Student: What is the target, and where is the site?

Tutor: It is a YscG family type III secretion protein from Shewanella, possibly just one domain. The site is a mostly helical surface mixing hydrophobic, polar and charged side chains. All structures and binding effects here are computed, not measured.

Student: The target sequence is MNELSFQQQAALTAKLFRLGNEPEASQQLIQCLNILEQNHKNILSSVQMQQTIGLALQAQENQDWLGLADYLEYEMVALIHS

The starting antibody Fv is VH: QVQLVQSGAEVKKPGSSVKVSCKASGYGVGLGTAHWVRQAPGQGLEWMGWIQPYSGNTQYNEKFKGRVTITADKSTSTAYMELSSLRSEDTAVYYCARLRLLVMYWGQGTTVTVSS VL: DIQMTQSPSSLSASVGDRVTITCKASQNINGLLAWYQQKPGKAPKSLISSASNLQSGVPSRFSGSGSGTDFTLTISSLQPEDFATYFCQQQYSDTYTFGQGTKVEIK

In silico complex, binder last:
């Protein structure tokens, strides 16, 4: 019933990345993407969000966990609230 | 990358039920939304419904409401579609698909033949 | 449900032709429109997301355009491997309806 907002889920995920718990953080990242798909399709389709998601996934591939956390909690959240 | 493997072909009698499975592998896809789409011989694609495995939320095409049930098992990354009260018109290929970042990735399809 | 109407239902074309397929939604779908290619006996393949975003590995001769209710898939110079059925799908509402398909055949 009470699904987390994107902001809440992103904050949880970012915290886990910053604390070095990459296995749990990576799992929670998938839920961030699920929330975007279900509740924020119009923003998800925007050029800015697609570019930011691309940078976040690149950060994940490069193991830049702090950069990934910032993309989630700050960049993507800002786009949703714009 | 994303791989979706569906259960094998089924031959069913009218009035029975069929349950098709779809196992996702790679990159945690089993927690993403799973869709079911069917295609009768020589016909187009018909969206049947989706499930979000994490929340358990579902949505169904009104045409199938009451006959279709979509479920998921998060621990095995497997989604299921069960269609009851089968008729010959339900003969089709049943596809599962996963939507990721507005892109649909498809399973190989499962042929269900309903004949007396 | 959002109804998706494709035209034409089928067309005949020659290698090298410019092919245009249209898809019309019964209401504004905010550009949340995907295009798929399907060859006989195969699962659909994603070509374009969000009306105009070409998927990785899809040849540049494919392009998508449109907004609001009216969308177009264009193949600038048809190749032998492009003879297939093409479907649009809206992804705006929770019911994800498809167009009826457009079969592209050899003339």
């Amino acid at each position: 019933m009470n699904e987390l907002s994107f902001q809440q889920q992103a904050a949880l995920t970012a915290k886990l990345f910053r604390l070095g718990n990459e296995p749990e953080a990576s799992q929670q990242l998938i839920q961030c993407l699920n929330i975007l798909e279900q509740n924020h399709k119009n923003i998800l389709s925007s050029v800015q969000m697609q570019q930011t998601i691309g940078l976040a996934l690149q950060a994940q591939e490069n193991q830049d966990w702090l950069g990934l956390a910032d993309y989630l909690e700050y960049e993507m959240v800002a786009l949703i609230h714009s | 990358q994303v791989q979706l493997v569906q259960s094998g072909a089924e031959v069913k009698k009218p009035g029975s039920s069929v349950k098709v499975s779809c196992k996702a592998s790679g990159y945690g896809v089993g927690l993403g939304t799973a869709h079911w789409v069917r295609q009768a011989p020589g016909q187009g694609l018909e969206w049947m419904g989706w499930i979000q495995p994490y929340s358990g939320n579902t949505q169904y095409n009104e045409k199938f409401k009451g006959r279709v049930t979509i479920t998921a098992d998060k621990s095995t990354s497997t989604a299921y579609m069960e269609l009851s009260s089968l008729r010959s018109e339900d003969t089709a290929v049943y596809y599962c698909a996963r939507l990721r970042l507005l892109v649909m990735y498809w399973g190989q399809g499962t042929t269900v033949t309903v004949s007396s | 449900d959002i109804q998706m109407t494709q035209s034409p239902s089928s067309l005949s074309a020659s290698v090298g032709d410019r092919v245009t397929i249209t898809c019309k939604a019964s209401q504004n779908i905010n550009g949340l429109l995907a295009w798929y290619q399907q060859k006989p006996g195969k699962a659909p393949k994603s070509l374009i997301s969000s009306a105009s975003n070409l998927q990785s590995g899809v040849p540049s001769r494919f392009s998508g355009s449109g907004s609001g209710t009216d969308f177009t898939l264009t193949i600038s110079s048809l190749q032998p491997e492009d003879f297939a059925t093409y479907f649009c799908q809206q992804q705006y509402s929770d019911t994800y309806t498809f167009g009826q398909g457009t079969k592209v055949e050899i003339k």

How do we name residues?

Tutor: Numbering is sequential along each chain. Antibody residues carry HC or LC, for heavy or light chain; unlabelled residues are the target's. Each round modifies the best design so far.

Student: We begin with HC G28Q/Y54H/L99N. HC Gly28 grazes Ile30, HC Tyr54 rests on Gln31, and HC Leu99 brushes Glu37.

Tutor: This is a poorer predicted binder. No reliable pose emerges, so the cause is unclear.

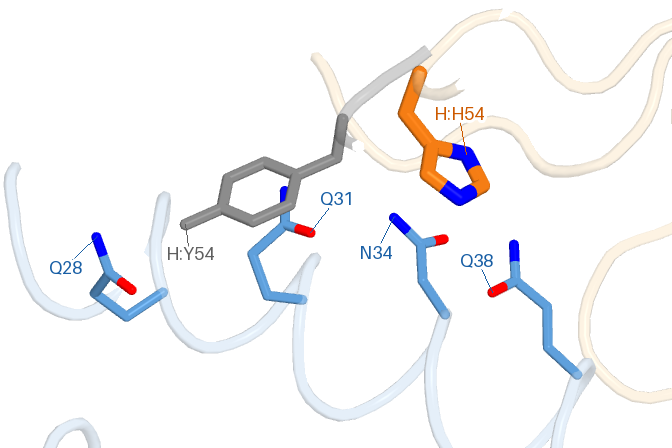
HC Y54H near Gln31 and Asn34, with the old side chain gray, the new one orange and target residues blue. The close-ups each come from a single predicted structure, whose polar contacts are dashed; the text counts only contacts that most of the models share.

Student: What about HC Q52S/L101I with LC Y92N? HC Gln52 lies against Asn34, HC Leu101 against Ile53, and LC Tyr92's backbone hydrogen-bonds to Lys41.

Tutor: Predicted binding is greatly diminished, with no trustworthy pose. Shortening the glutamine or moving the leucine's branch may spoil the fit, but neither is tested alone.

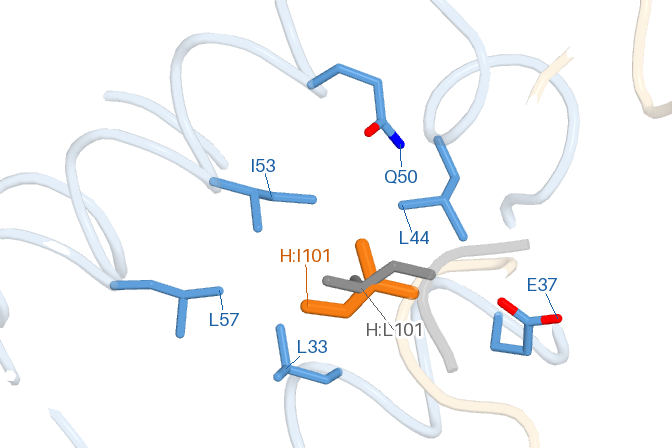
HC L101I near Leu33, Leu44 and Ile53.

Student: Next is HC L31T with LC G31K. HC Leu31's backbone bonds to Asn34; LC Gly31 has no lasting contact.

Tutor: The pair is predicted to boost binding and is kept. HC Thr31 meets Ile30, and LC Lys31 grazes Ser45. HC Gln52 gains a hydrogen bond to Asn34, and LC Asn30 one to Asn42, while the HC Tyr54–Gln31 and LC Tyr92–Lys41 contacts lapse. Better pairing of polar amides may explain the gain.

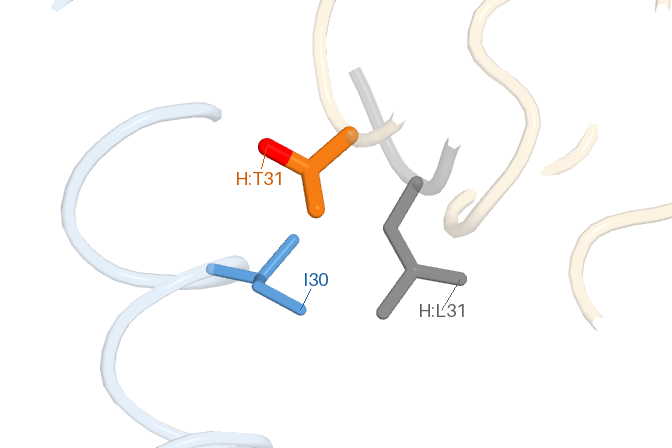
HC L31T beside Ile30, with the old binder laid onto the new pose.

Student: And HC R100Q with LC L32V? HC Arg100, in CDR-H3, touches Leu33, hydrogen-bonds to Asn34 and forms a salt bridge with Glu37. LC Leu32 leans on Lys41.

Tutor: They are predicted to destabilize the complex. LC Val32 still meets Lys41, but neutral HC Gln100 only skims Glu37, and HC Leu101 leaves Ile53. In this setting, those losses may outweigh new backbone bonds to Asn34 and Lys41.

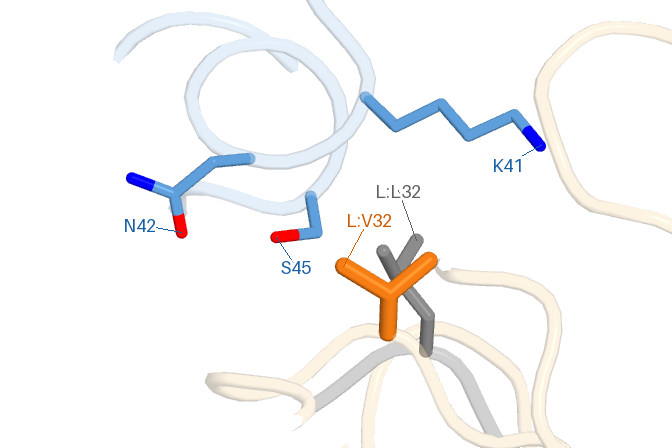
LC L32V near Lys41, Asn42 and Ser45.

Student: Suppose LC L32V/N53R comes with HC G28M. LC Leu32 touches Lys41, LC Asn53 just reaches Gln50, and HC Gly28 has no persistent contact.

Tutor: That gives a poorer predicted binder. Yet HC Met28 reaches Leu29, LC Val32 retains Lys41, and LC Arg53 lies along Gln50 and hydrogen-bonds to it. The contacts don't explain the decline.

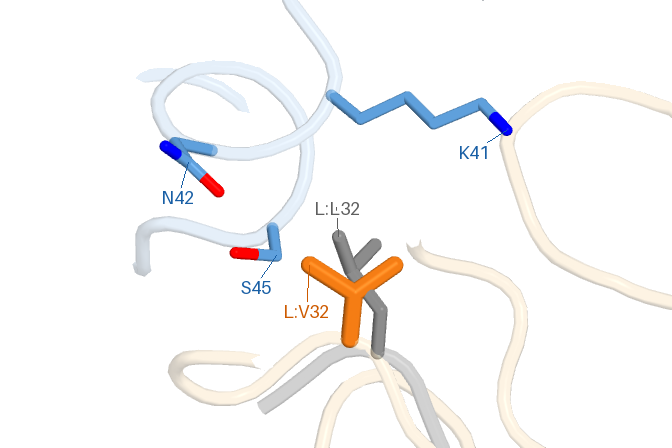
LC L32V with Lys41, Asn42 and Ser45.

Student: How about HC T31L/R100Q with LC N30G? HC Thr31 touches Ile30, HC Arg100 holds Leu33, Asn34 and Glu37, and LC Asn30 bonds to Asn42.

Tutor: Expect a much poorer predicted binder. HC Leu31 finds Leu33, but HC Gln100 hardly reaches Glu37, and LC Gly30 has no side chain to offer Asn42. Losing polar links on both chains together may be the cost.

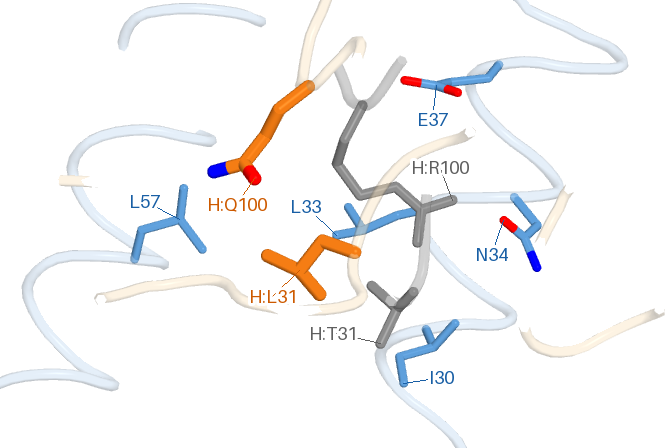
HC T31L/R100Q near Ile30, Leu33, Asn34 and Glu37.

Student: What does HC L101F do alone? The leucine contacts Ile53, and its backbone bonds to Glu37.

Tutor: It is predicted to diminish binding. The phenylalanine keeps both contacts and also presses on Leu33 and Glu37. More contact need not mean a better fit: a rigid ring probably suits this hydrophobic patch less than leucine does.

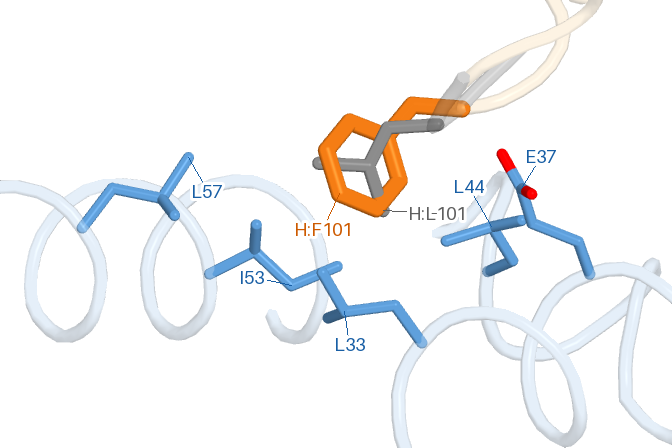
HC L101F among Leu33, Glu37 and Ile53.

Student: Then HC Y54F with LC L32F? HC Tyr54 now sits on Ile30, and LC Leu32 on Lys41.

Tutor: The predicted complex is strongly destabilized, with no dependable pose. Either the missing hydroxyl or the extra bulk beside Lys41 could be responsible.

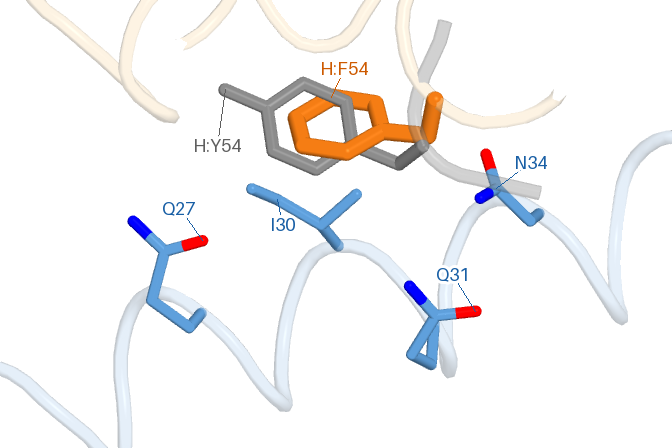
HC Y54F near Ile30, Gln31 and Asn34.

Student: LC Asp94 only grazes Lys41 at this point. What about LC D94F?

Tutor: Predicted binding falls sharply, and no pose is convincing. The aspartate forms a salt bridge with Lys41 in the starting design, so its negative charge may help even with little direct contact.

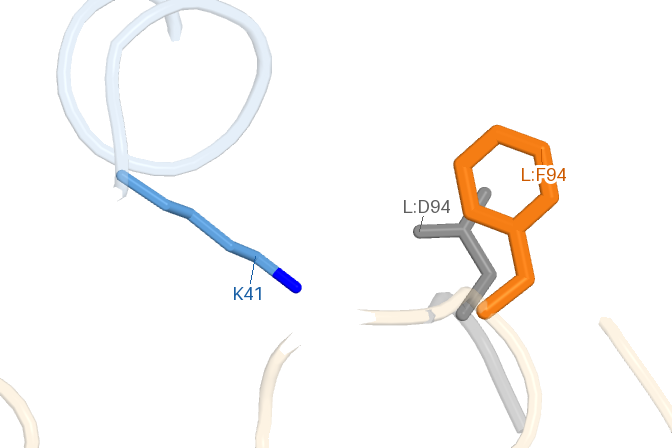
LC D94F near Lys41, with the variant laid onto the earlier design's pose.

Student: And LC L32Y, replacing the leucine against Lys41?

Tutor: It is a far poorer predicted binder, again without a reliable pose. Together with the phenylalanine variant, this suggests there is too little room here for an aromatic ring.

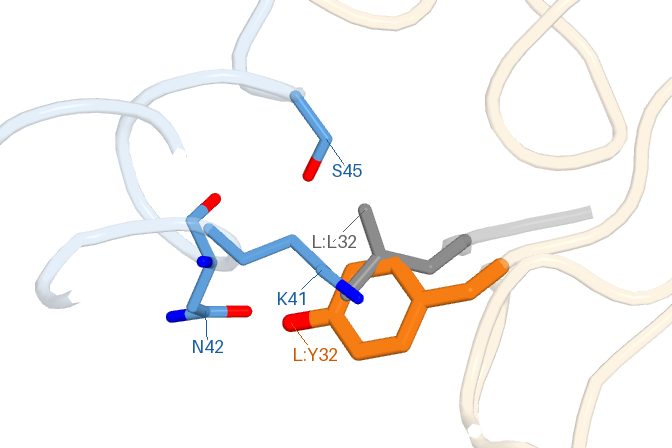
LC L32Y near Lys41, Asn42 and Ser45.

Student: Now HC T31L/T33S with LC N53R. HC Thr31 touches Ile30, HC Thr33 has no regular partner, and LC Asn53 brushes Gln50.

Tutor: These are predicted to stabilize the complex and carry forward. Neither new HC residue makes lasting contact, but LC Arg53 rests on and hydrogen-bonds to Gln50, and LC Ser93's backbone bonds to Lys41. Arginine's reach may help, though it also appears in an earlier losing combination.

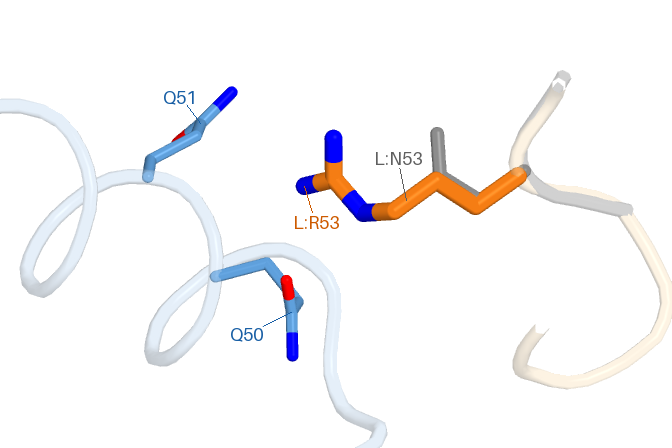
LC N53R near Gln50 and Gln51.

Student: What of HC G28M with LC L32V/Y92N? HC Gly28 skims Gln60, LC Leu32 touches Lys41 and Ser45, and LC Tyr92 grazes Lys41.

Tutor: This is a better predicted binder and becomes the best design so far. HC Met28 has no steady partner, LC Val32 keeps Lys41, LC Asn92 grazes it, and LC Asn30 loses its bond to Asn42. The contacts offer no clear reason. All three mutations appear in earlier losses, so context seems to matter.

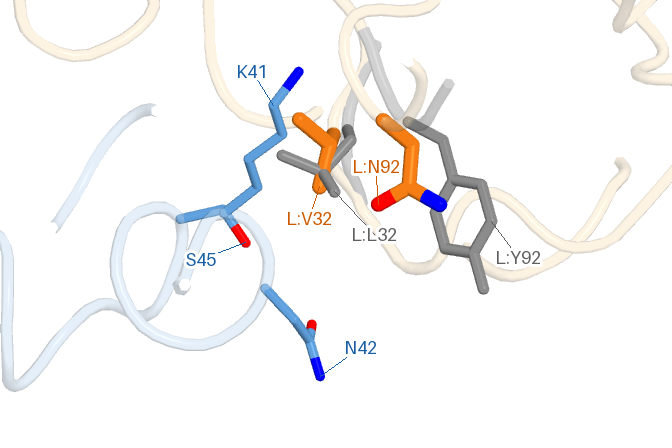
LC L32V/Y92N near Lys41, Asn42 and Ser45.

Student: Consider HC R100Y/L102Y with LC S93D. HC Arg100 engages Leu33, Asn34 and Glu37, HC Leu102 covers Leu44 and Ser45, and LC Ser93's backbone bonds to Lys41.

Tutor: They are predicted to diminish binding severely, leaving no credible pose. Two tyrosines may crowd CDR-H3, although the aspartate could contribute.

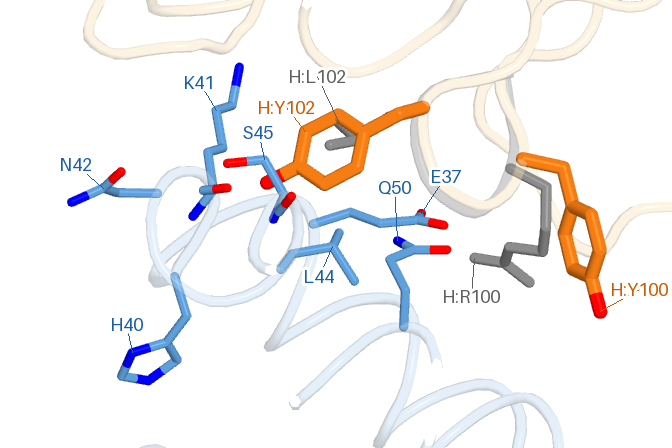
HC R100Y/L102Y near Glu37, Leu44 and Ser45, with the variant laid onto the earlier design's pose.

Student: And HC L99V/L101H with LC N92Q? HC Leu99 brushes Glu37, HC Leu101 touches Ile53 and bonds to Glu37 through its backbone, and LC Asn92 skims Lys41.

Tutor: The result is a much poorer predicted binder. Those contacts persist, and HC His101 adds Leu33. A polar ring among hydrophobic side chains is a plausible culprit, though not isolated.

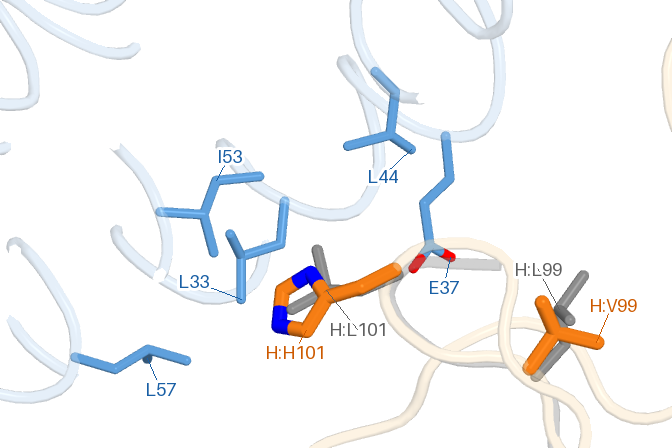
HC L99V/L101H near Leu33, Glu37 and Ile53.

Student: What about HC R100Q by itself? The arginine still holds Leu33, Asn34 and Glu37.

Tutor: Here it is predicted to boost binding, and it stays. HC Gln100 only brushes Glu37, but in CDR-H1 the backbones of HC Gly30 and HC Gly32 bond to Asn34, and HC Leu31 replaces HC Val29 against Leu33. The LC Arg53–Gln50 and LC Gln91–Lys41 hydrogen bonds disappear. The smaller side chain may let CDR-H1 settle closer. Its earlier losses come with other mutations and a different background.

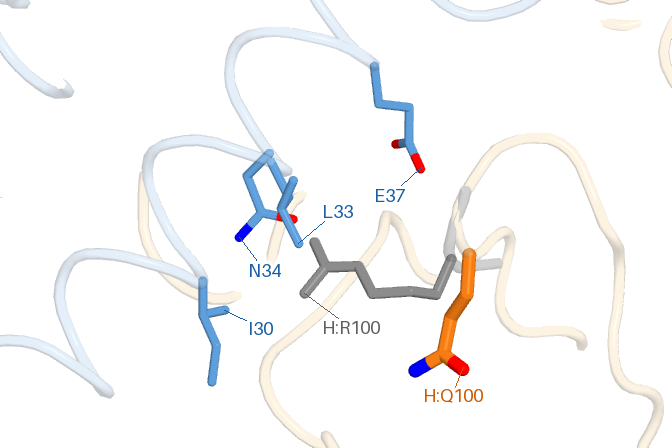
HC R100Q near Leu33, Asn34 and Glu37.

Student: Which design is best overall?

Tutor: That one, a far better predicted binder than the start, with a confidently modelled interface. It carries HC G28M/T33S/R100Q and LC G31K/L32V/N53R/Y92N, with HC Leu31 restored.

Its sequence is VH: QVQLVQSGAEVKKPGSSVKVSCKASGYMVGLGSAHWVRQAPGQGLEWMGWIQPYSGNTQYNEKFKGRVTITADKSTSTAYMELSSLRSEDTAVYYCARLQLLVMYWGQGTTVTVSS VL: DIQMTQSPSSLSASVGDRVTITCKASQNINKVLAWYQQKPGKAPKSLISSASRLQSGVPSRFSGSGSGTDFTLTISSLQPEDFATYFCQQQNSDTYTFGQGTKVEIK

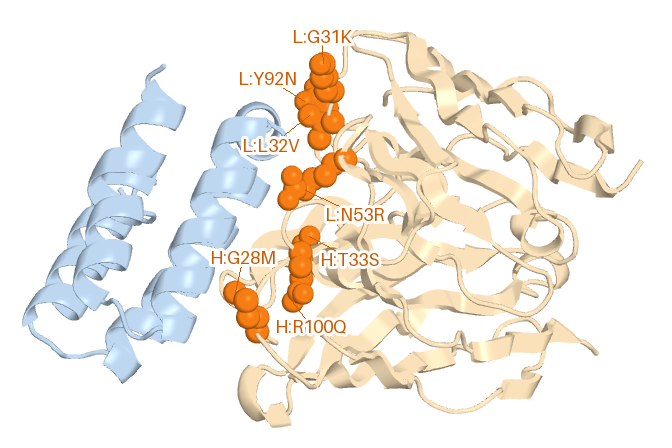
The final complex, with the target pale blue, the binder pale orange and side chains differing from the start as orange spheres.

Student: So what does this target want?

Tutor: The predictions favor leucines on its hydrophobic surface: HC Leu31 on Leu33, HC Leu101 on Ile53, and HC Leu102 on Leu44 and Ser45. Polar partners come from the CDR-H1 backbone and HC Gln52 for Asn34, HC Ser33 for Glu37, and HC Tyr27 for Gln60, while LC Arg53 lies along Gln50. Around Lys41, they favor compact, aliphatic LC Val32, hydrogen-bonding LC Tyr96 and acidic LC Asp94.

They disfavor rings at LC 32, LC 94 and HC 101, and possibly at HC 100 and HC 102. Glutamine at HC 100 is favored over the salt-bridging arginine, but only in the final background.